A tyrosine on a loop of the target, a MerR family regulatory protein, offers a binder both a ring to pack against and a hydroxyl for hydrogen bonding. The site also includes several arginines and a glycine-rich turn. All structures and changes in binding described here come from computation, not measurement.

Target sequence: MGQPDDMLDDENYPAYTMGRAAEIVGCSQDFLRRLGEAKLIDPHRSAGGHRRYSRYQLRLAARAHRMCEQGTDMAAACRIIILEDQLEEALRHNQSDPTH

Starting 88-residue minibinder: MNVEDIYKELKEKFPDYEVHVEVPSLVEGAIESEYDEEDEYTYVIREAKDKRGEPVVVAEIAIKTKDEKLREEIKELAEELFEKLLNQ

Folding the sequences together gives this model.
Amino acid sequence: MGQPDDMLDDENYPAYTMGRAAEIVGCSQDFLRRLGEAKLIDPHRSAGGHRRYSRYQLRLAARAHRMCEQGTDMAAACRIIILEDQLEEALRHNQSDPTH
Amino acid sequence: MNVEDIYKELKEKFPDYEVHVEVPSLVEGAIESEYDEEDEYTYVIREAKDKRGEPVVVAEIAIKTKDEKLREEIKELAEELFEKLLNQ
């Protein structure tokens, strides 16, 4: 029995094909592959090796795409986003456990 | 019919091809096919809609082939097999 509706609402569930991810982000599939090569996004691989993206990863891709459209070099964009994600994670952790 | 039966039927029809089957959920959804040029797989997926109305993958059949004609045959068989799984 597969996972029910809770799976579909998990932002970390690898729900989206590369084609759908590109549509949602508004970028090319090649752009998404390049983000993987730059190590910003490591999408899940299905049993057949098909790339699956999570909603969280789509947000990363959208940020990278917007920065690159504005002229930021891809390597720089990926590095900035990695740092921003680490900061956001640290802030979220402090909010869930403000004392320790 | 179960996921192992789907695999067996696919291997019977396409014995010389690498085949993979993944069914993380039994929810009903639309059937789509894709071809991944990098991996040279034809994918047939079932997509359901989440609470936001976005299409999310809930089942996949993958067969390694470049043949576009075969992709349609794979899609038709996969639709049949997915339907049988839902009606168990």

Each candidate mutates the binder and is compared with the parent sequence, the best design up to that point.

Q: What comes of leucine in place of Tyr41 and isoleucine in place of Tyr43?

A: The predicted effect is negative. In the parent, Tyr41 packs against target Gly48, while Tyr43 rests on target His50 and hydrogen-bonds to the backbone of both residues. The candidate has no reliable bound structure, perhaps because aliphatic side chains supply neither rings nor hydroxyls.

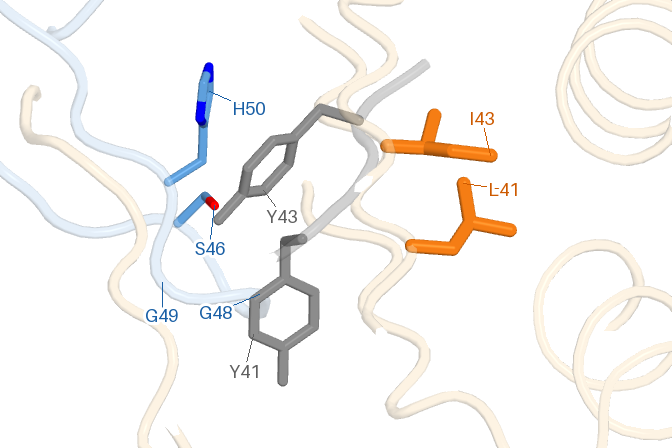
Leucine in place of Tyr41 and isoleucine in place of Tyr43, overlaid on the parent's pose near target Gly48 and His50, with old side chains gray, new ones orange and target residues blue. Only one of the repeated predictions is pictured each time, with dashes for its possible hydrogen bonds; the description keeps to bonds found in a majority of the models.

Q: What about leucine in place of Glu54 and tyrosine in place of Val56?

A: Predicted affinity increases greatly, and this becomes the parent sequence. Leu54 gives up glutamate's hydrogen bond to target Tyr16 but still packs there and reaches target Ile24. Tyr56, like valine, lies against target Leu8, Ala15 and Tyr16. Fuller coverage of this hydrophobic patch probably outweighs contacts lost with target Asp9 and Tyr13, though neither mutation is tested alone.

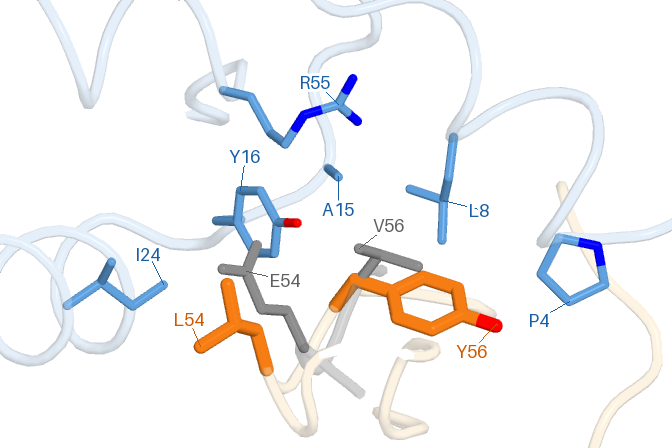
Leucine in place of Glu54 and tyrosine in place of Val56, near target Leu8, Tyr16 and Ile24.

Q: How do asparagine in place of Asp39 and glutamine in place of Ala59 fare?

A: They are predicted to be advantageous and are carried forward. Asp39 only grazes target Gly49, and neither new side chain touches the target consistently, so the contacts leave the gain unexplained.

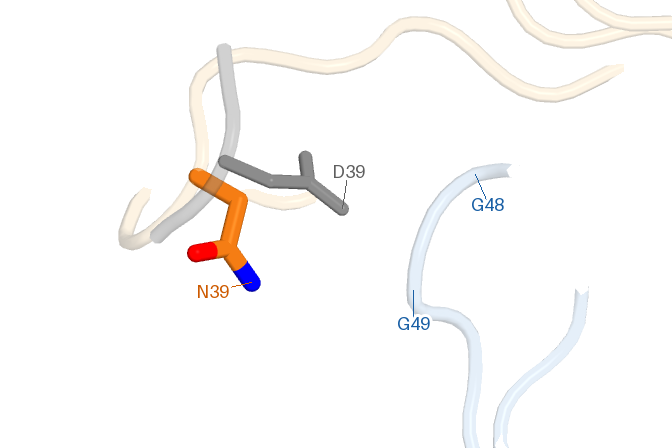
Asparagine in place of Asp39, near target Gly48 and Gly49.

Q: What follows from arginine in place of Glu22 and of Glu47, methionine in place of Glu32 and lysine in place of Glu60?

A: Predicted affinity decreases sharply. Glu32 and Glu47 form salt bridges with target Arg20, Glu60 pairs with target Arg52, and Glu22 hydrogen-bonds to the backbone of target Ala47. No dependable complex emerges after mutation, plausibly because positive charges would now face arginines.

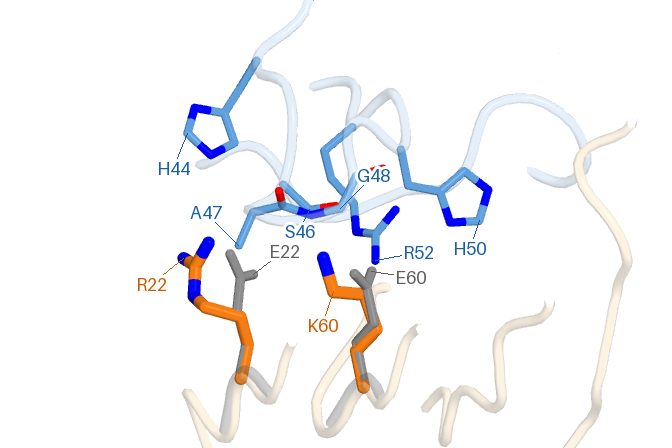
Lysine in place of Glu60 and arginine in place of Glu22, overlaid on the parent's pose near target Ala47 and Arg52.

Q: And tryptophan in place of Glu47 with arginine in place of Asp50?

A: This pair is predicted to be very damaging. It removes the acids that engage target Arg20 and Tyr16, respectively, and leaves the binder's placement uncertain. Added bulk and positive charge could both contribute.

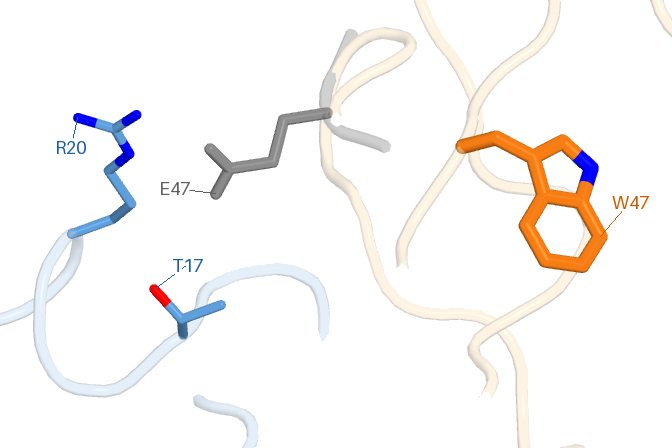
Tryptophan in place of Glu47, overlaid on the parent's pose near target Thr17 and Arg20.

Q: What happens with leucine in place of Lys8, isoleucine in place of Ser33, asparagine in place of Ile45 and valine in place of Tyr56?

A: The predicted effect is strongly negative, with no trustworthy binding arrangement. Lys8 and Ser33 make no lasting target contact, and Ile45 only brushes target Thr17. Suspicion falls on losing Tyr56, which in this parent covers the hydrophobic patch and hydrogen-bonds to target Asp5.

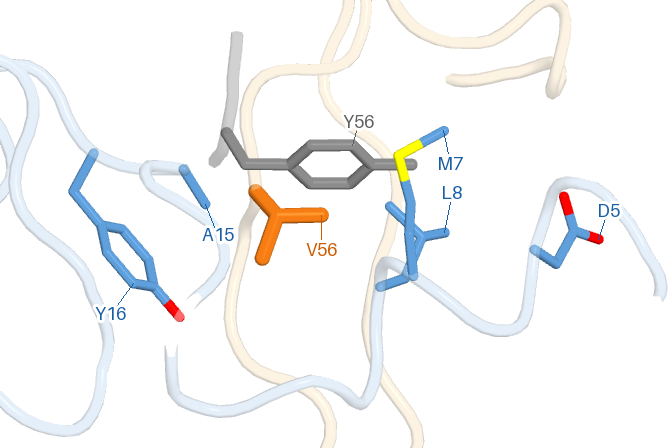
Valine in place of Tyr56, near target Asp5, Leu8 and Tyr16.

Q: What if valine in place of Tyr56 comes with glutamate in place of Lys69?

A: Again, predicted affinity decreases greatly. Val56 still touches target Leu8, Ala15 and Tyr16, but target Asp5 loses its hydrogen bonds from binder Tyr56 and Ser25. Position 69 has no steady contact before or after, so the missing tyrosine is the likelier cause.

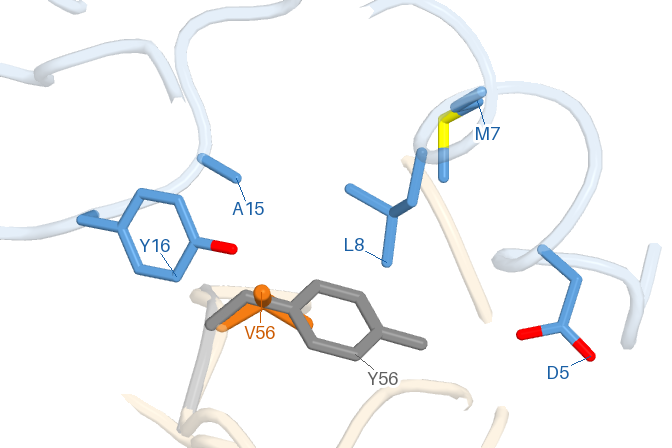
Valine in place of Tyr56, beside target Asp5, Ala15 and Tyr16.

Q: What about valine in place of Tyr17 and of Tyr56, alanine in place of Ser25 and isoleucine in place of Val57?

A: The set is predicted to be highly damaging, and its contacts cannot be assigned. Binder Tyr17 has no stable target partner, and isoleucine could in principle keep Val57's backbone bond to target Ala15. Removing Ser25 and Tyr56, both partners of target Asp5, seems more consequential.

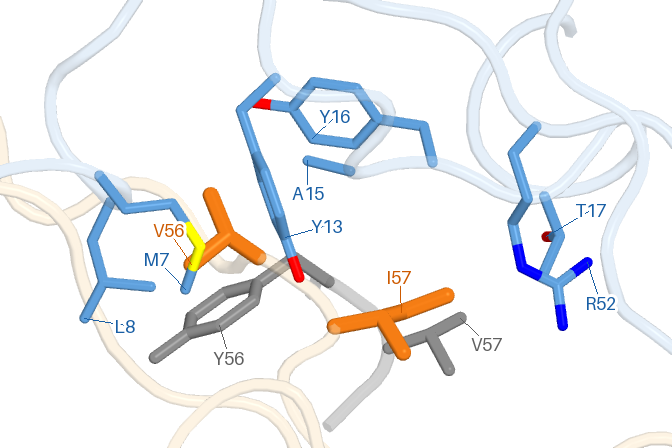
Valine in place of Tyr56 and isoleucine in place of Val57, near target Ala15, Tyr16 and Arg52.

Q: How do aspartate in place of Tyr56 and tryptophan in place of Val57 compare?

A: Their predicted effect is very negative, leaving no convincing complex. Aspartate would bring charge to the hydrophobic patch beside target Asp5, while tryptophan may crowd the spot where Val57 meets target Arg52.

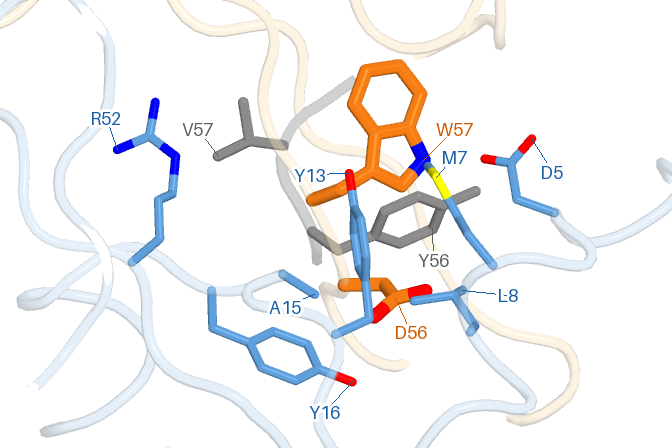
Aspartate in place of Tyr56 and tryptophan in place of Val57, overlaid on the parent's pose near target Asp5, Ala15 and Arg52.

Q: What results from valine in place of Ser25 and aspartate in place of Glu47?

A: Predicted affinity decreases steeply, and the bound geometry is unresolved. Valine lacks the hydroxyl that serine can offer target Asp5. Aspartate keeps its charge but may be too short to engage target Arg20 well.

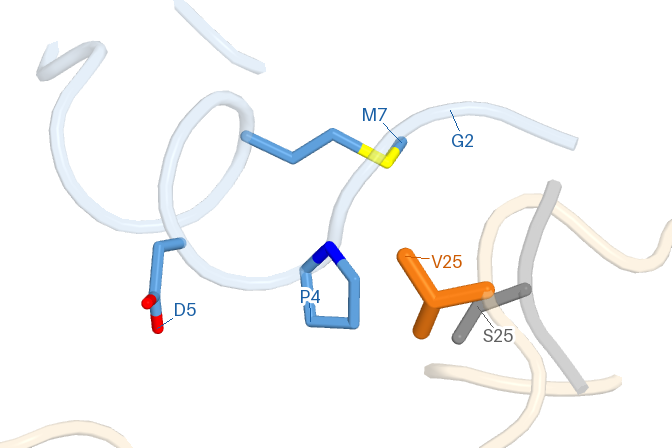
Valine in place of Ser25, near target Pro4 and Asp5.

Q: And phenylalanine in place of His20 and of Lys51, aspartate in place of Glu22 and isoleucine in place of Glu60?

A: Together they are predicted to be severely damaging. The parent's His20 and Glu22 meet the turn at target Ala47, Lys51 touches target Pro4, and Glu60 bonds to target Ser46 and Arg52. The candidate cannot be placed reliably, but isoleucine's inability to make those polar bonds is one possible cause.

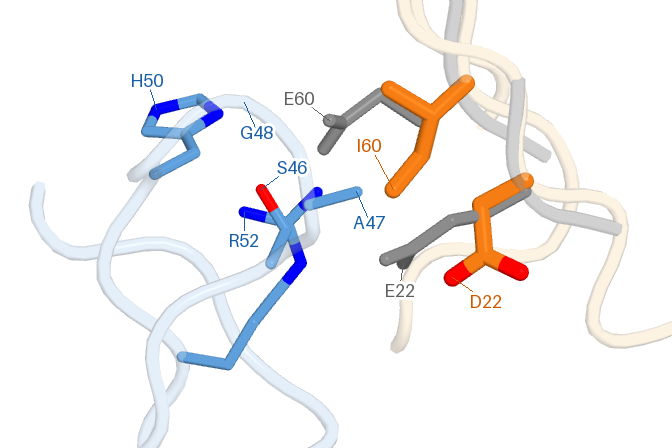
Aspartate in place of Glu22 and isoleucine in place of Glu60, overlaid on the parent's pose near target Ser46, Ala47 and Arg52.

Q: What of serine in place of Glu22 and of Ala62, aspartate in place of Glu47 and phenylalanine in place of Leu54?

A: A large decrease in affinity is predicted, without a credible bound structure. Shorter side chains at 22 and 47 may miss target Ala47 and Arg20, and phenylalanine could alter leucine's fit against target Ile24. Ala62 only skims target Gly48. These effects cannot be separated.

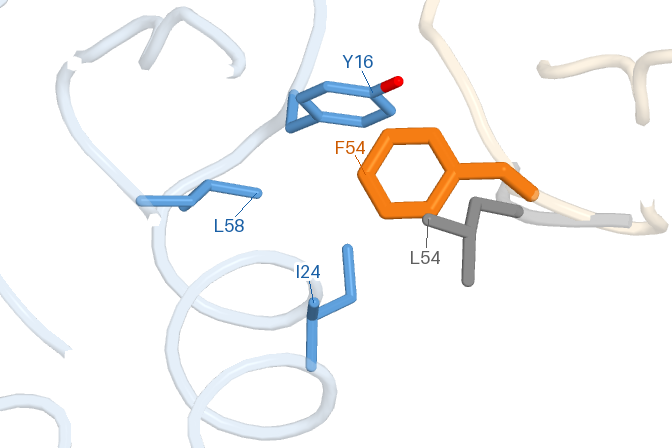
Phenylalanine in place of Leu54, overlaid on the parent's pose near target Tyr16 and Ile24.

Q: What comes of asparagine in place of His20, lysine in place of Tyr41, glutamine in place of Glu47 and alanine in place of Pro55?

A: The predicted effect is positive, and all four enter the parent sequence. Lys41 trades tyrosine's packing for a hydrogen bond to the backbone of target Gly48, and Gln47 replaces the salt bridge to target Arg20 with a hydrogen bond. Asn20 preserves packing against the turn, as Ala55 does against target Arg20. Binder Ile45 and Glu60 gain contacts with target His50 and Gly48, respectively. A closer fit around the turn may explain the shared gain.

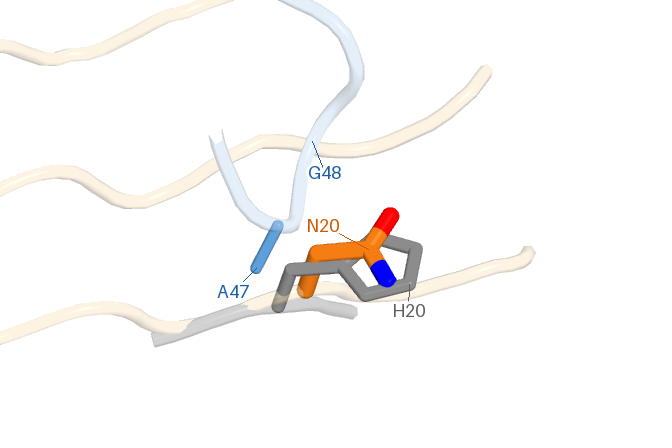
Asparagine in place of His20, near target Ala47 and Gly48.

Q: How do leucine in place of Glu38 and histidine in place of Asn39 fare?

A: Predicted affinity decreases greatly. Glu38 forms salt bridges with target Arg45 and Arg51, and Asn39 by now hydrogen-bonds to the backbone of target Gly49. The new contacts are uncertain, but leucine cannot pair with arginines, which probably contributes.

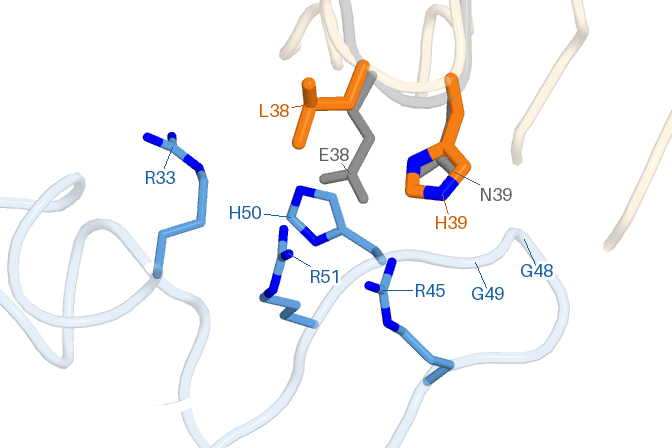
Leucine in place of Glu38 and histidine in place of Asn39, overlaid on the parent's pose near target Arg45, Gly49 and Arg51.

Q: What about leucine in place of Arg52 and phenylalanine in place of Tyr56?

A: The pair is predicted to be very damaging, with no settled binding mode. Binder Arg52 packs against target Arg55 despite their like charges, and phenylalanine lacks the hydroxyl for bonding to target Asp5. Either loss could matter.

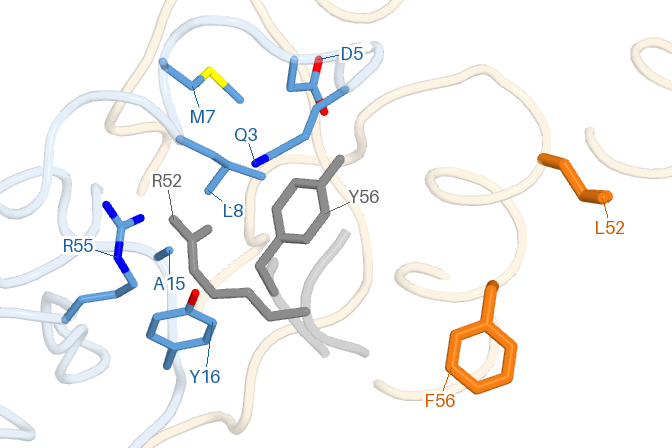
Leucine in place of Arg52 and phenylalanine in place of Tyr56, overlaid on the parent's pose near target Asp5 and Arg55.

Q: What happens with tyrosine in place of Leu54 and tryptophan in place of Tyr56?

A: They are predicted to be tolerated, with affinity about unchanged, so the parent sequence stays. Tyr54 keeps leucine's contacts with target Tyr16 and Ile24, and Trp56 additionally reaches target Met7 and Tyr13. That broader packing may offset the lost hydrogen bonds to target Asp5 and Ile45's lost contact with target His50.

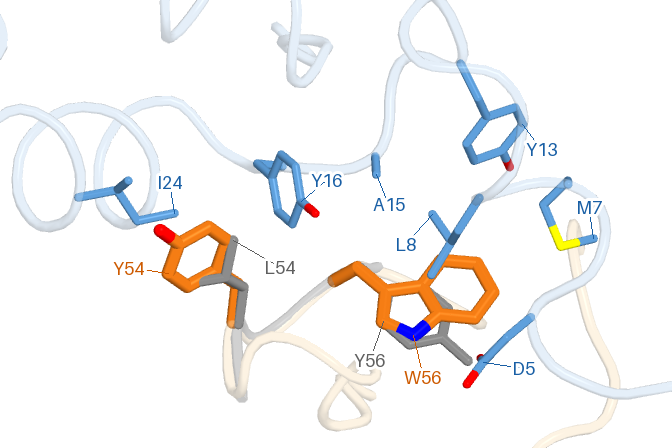
Tyrosine in place of Leu54 and tryptophan in place of Tyr56, near target Met7, Tyr13, Tyr16 and Ile24.

The best design combines the mutations of the second, third and thirteenth candidates. Its interface is confidently modelled, and it is predicted to bind far better than the start.

Final sequence: MNVEDIYKELKEKFPDYEVNVEVPSLVEGAIESEYDEENEKTYVIRQAKDKRGLAYVVQEIAIKTKDEKLREEIKELAEELFEKLLNQ

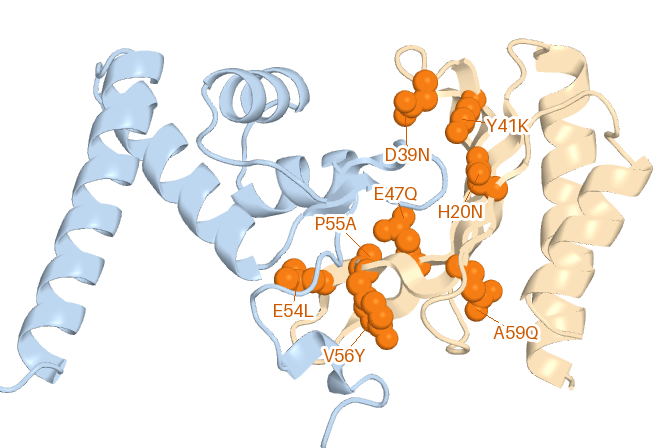
The final complex, with the target pale blue, the binder pale orange and side chains that differ from the start as orange spheres.

The predictions favor a large aromatic at binder position 56, over target Leu8, Ala15 and Tyr16: tyrosine bonding to target Asp5, or tryptophan packing more widely. Beside it, they favor leucine or tyrosine at 54 against target Ile24, and Val57 paired through its backbone with target Ala15. Elsewhere the favored chemistry is polar. Asn39, Lys41 and Tyr43 bond to the backbone of the target's turn, glutamates at 32, 38 and 60 meet its arginines, and glutamine or glutamate at 47 reaches target Arg20. Although the mutations come in groups, the predictions argue against valine or aspartate at 56, a shortened side chain at 47, aliphatic replacements at 41 and 43, and hydrophobic or positive substitutes for the acids that face the target's arginines.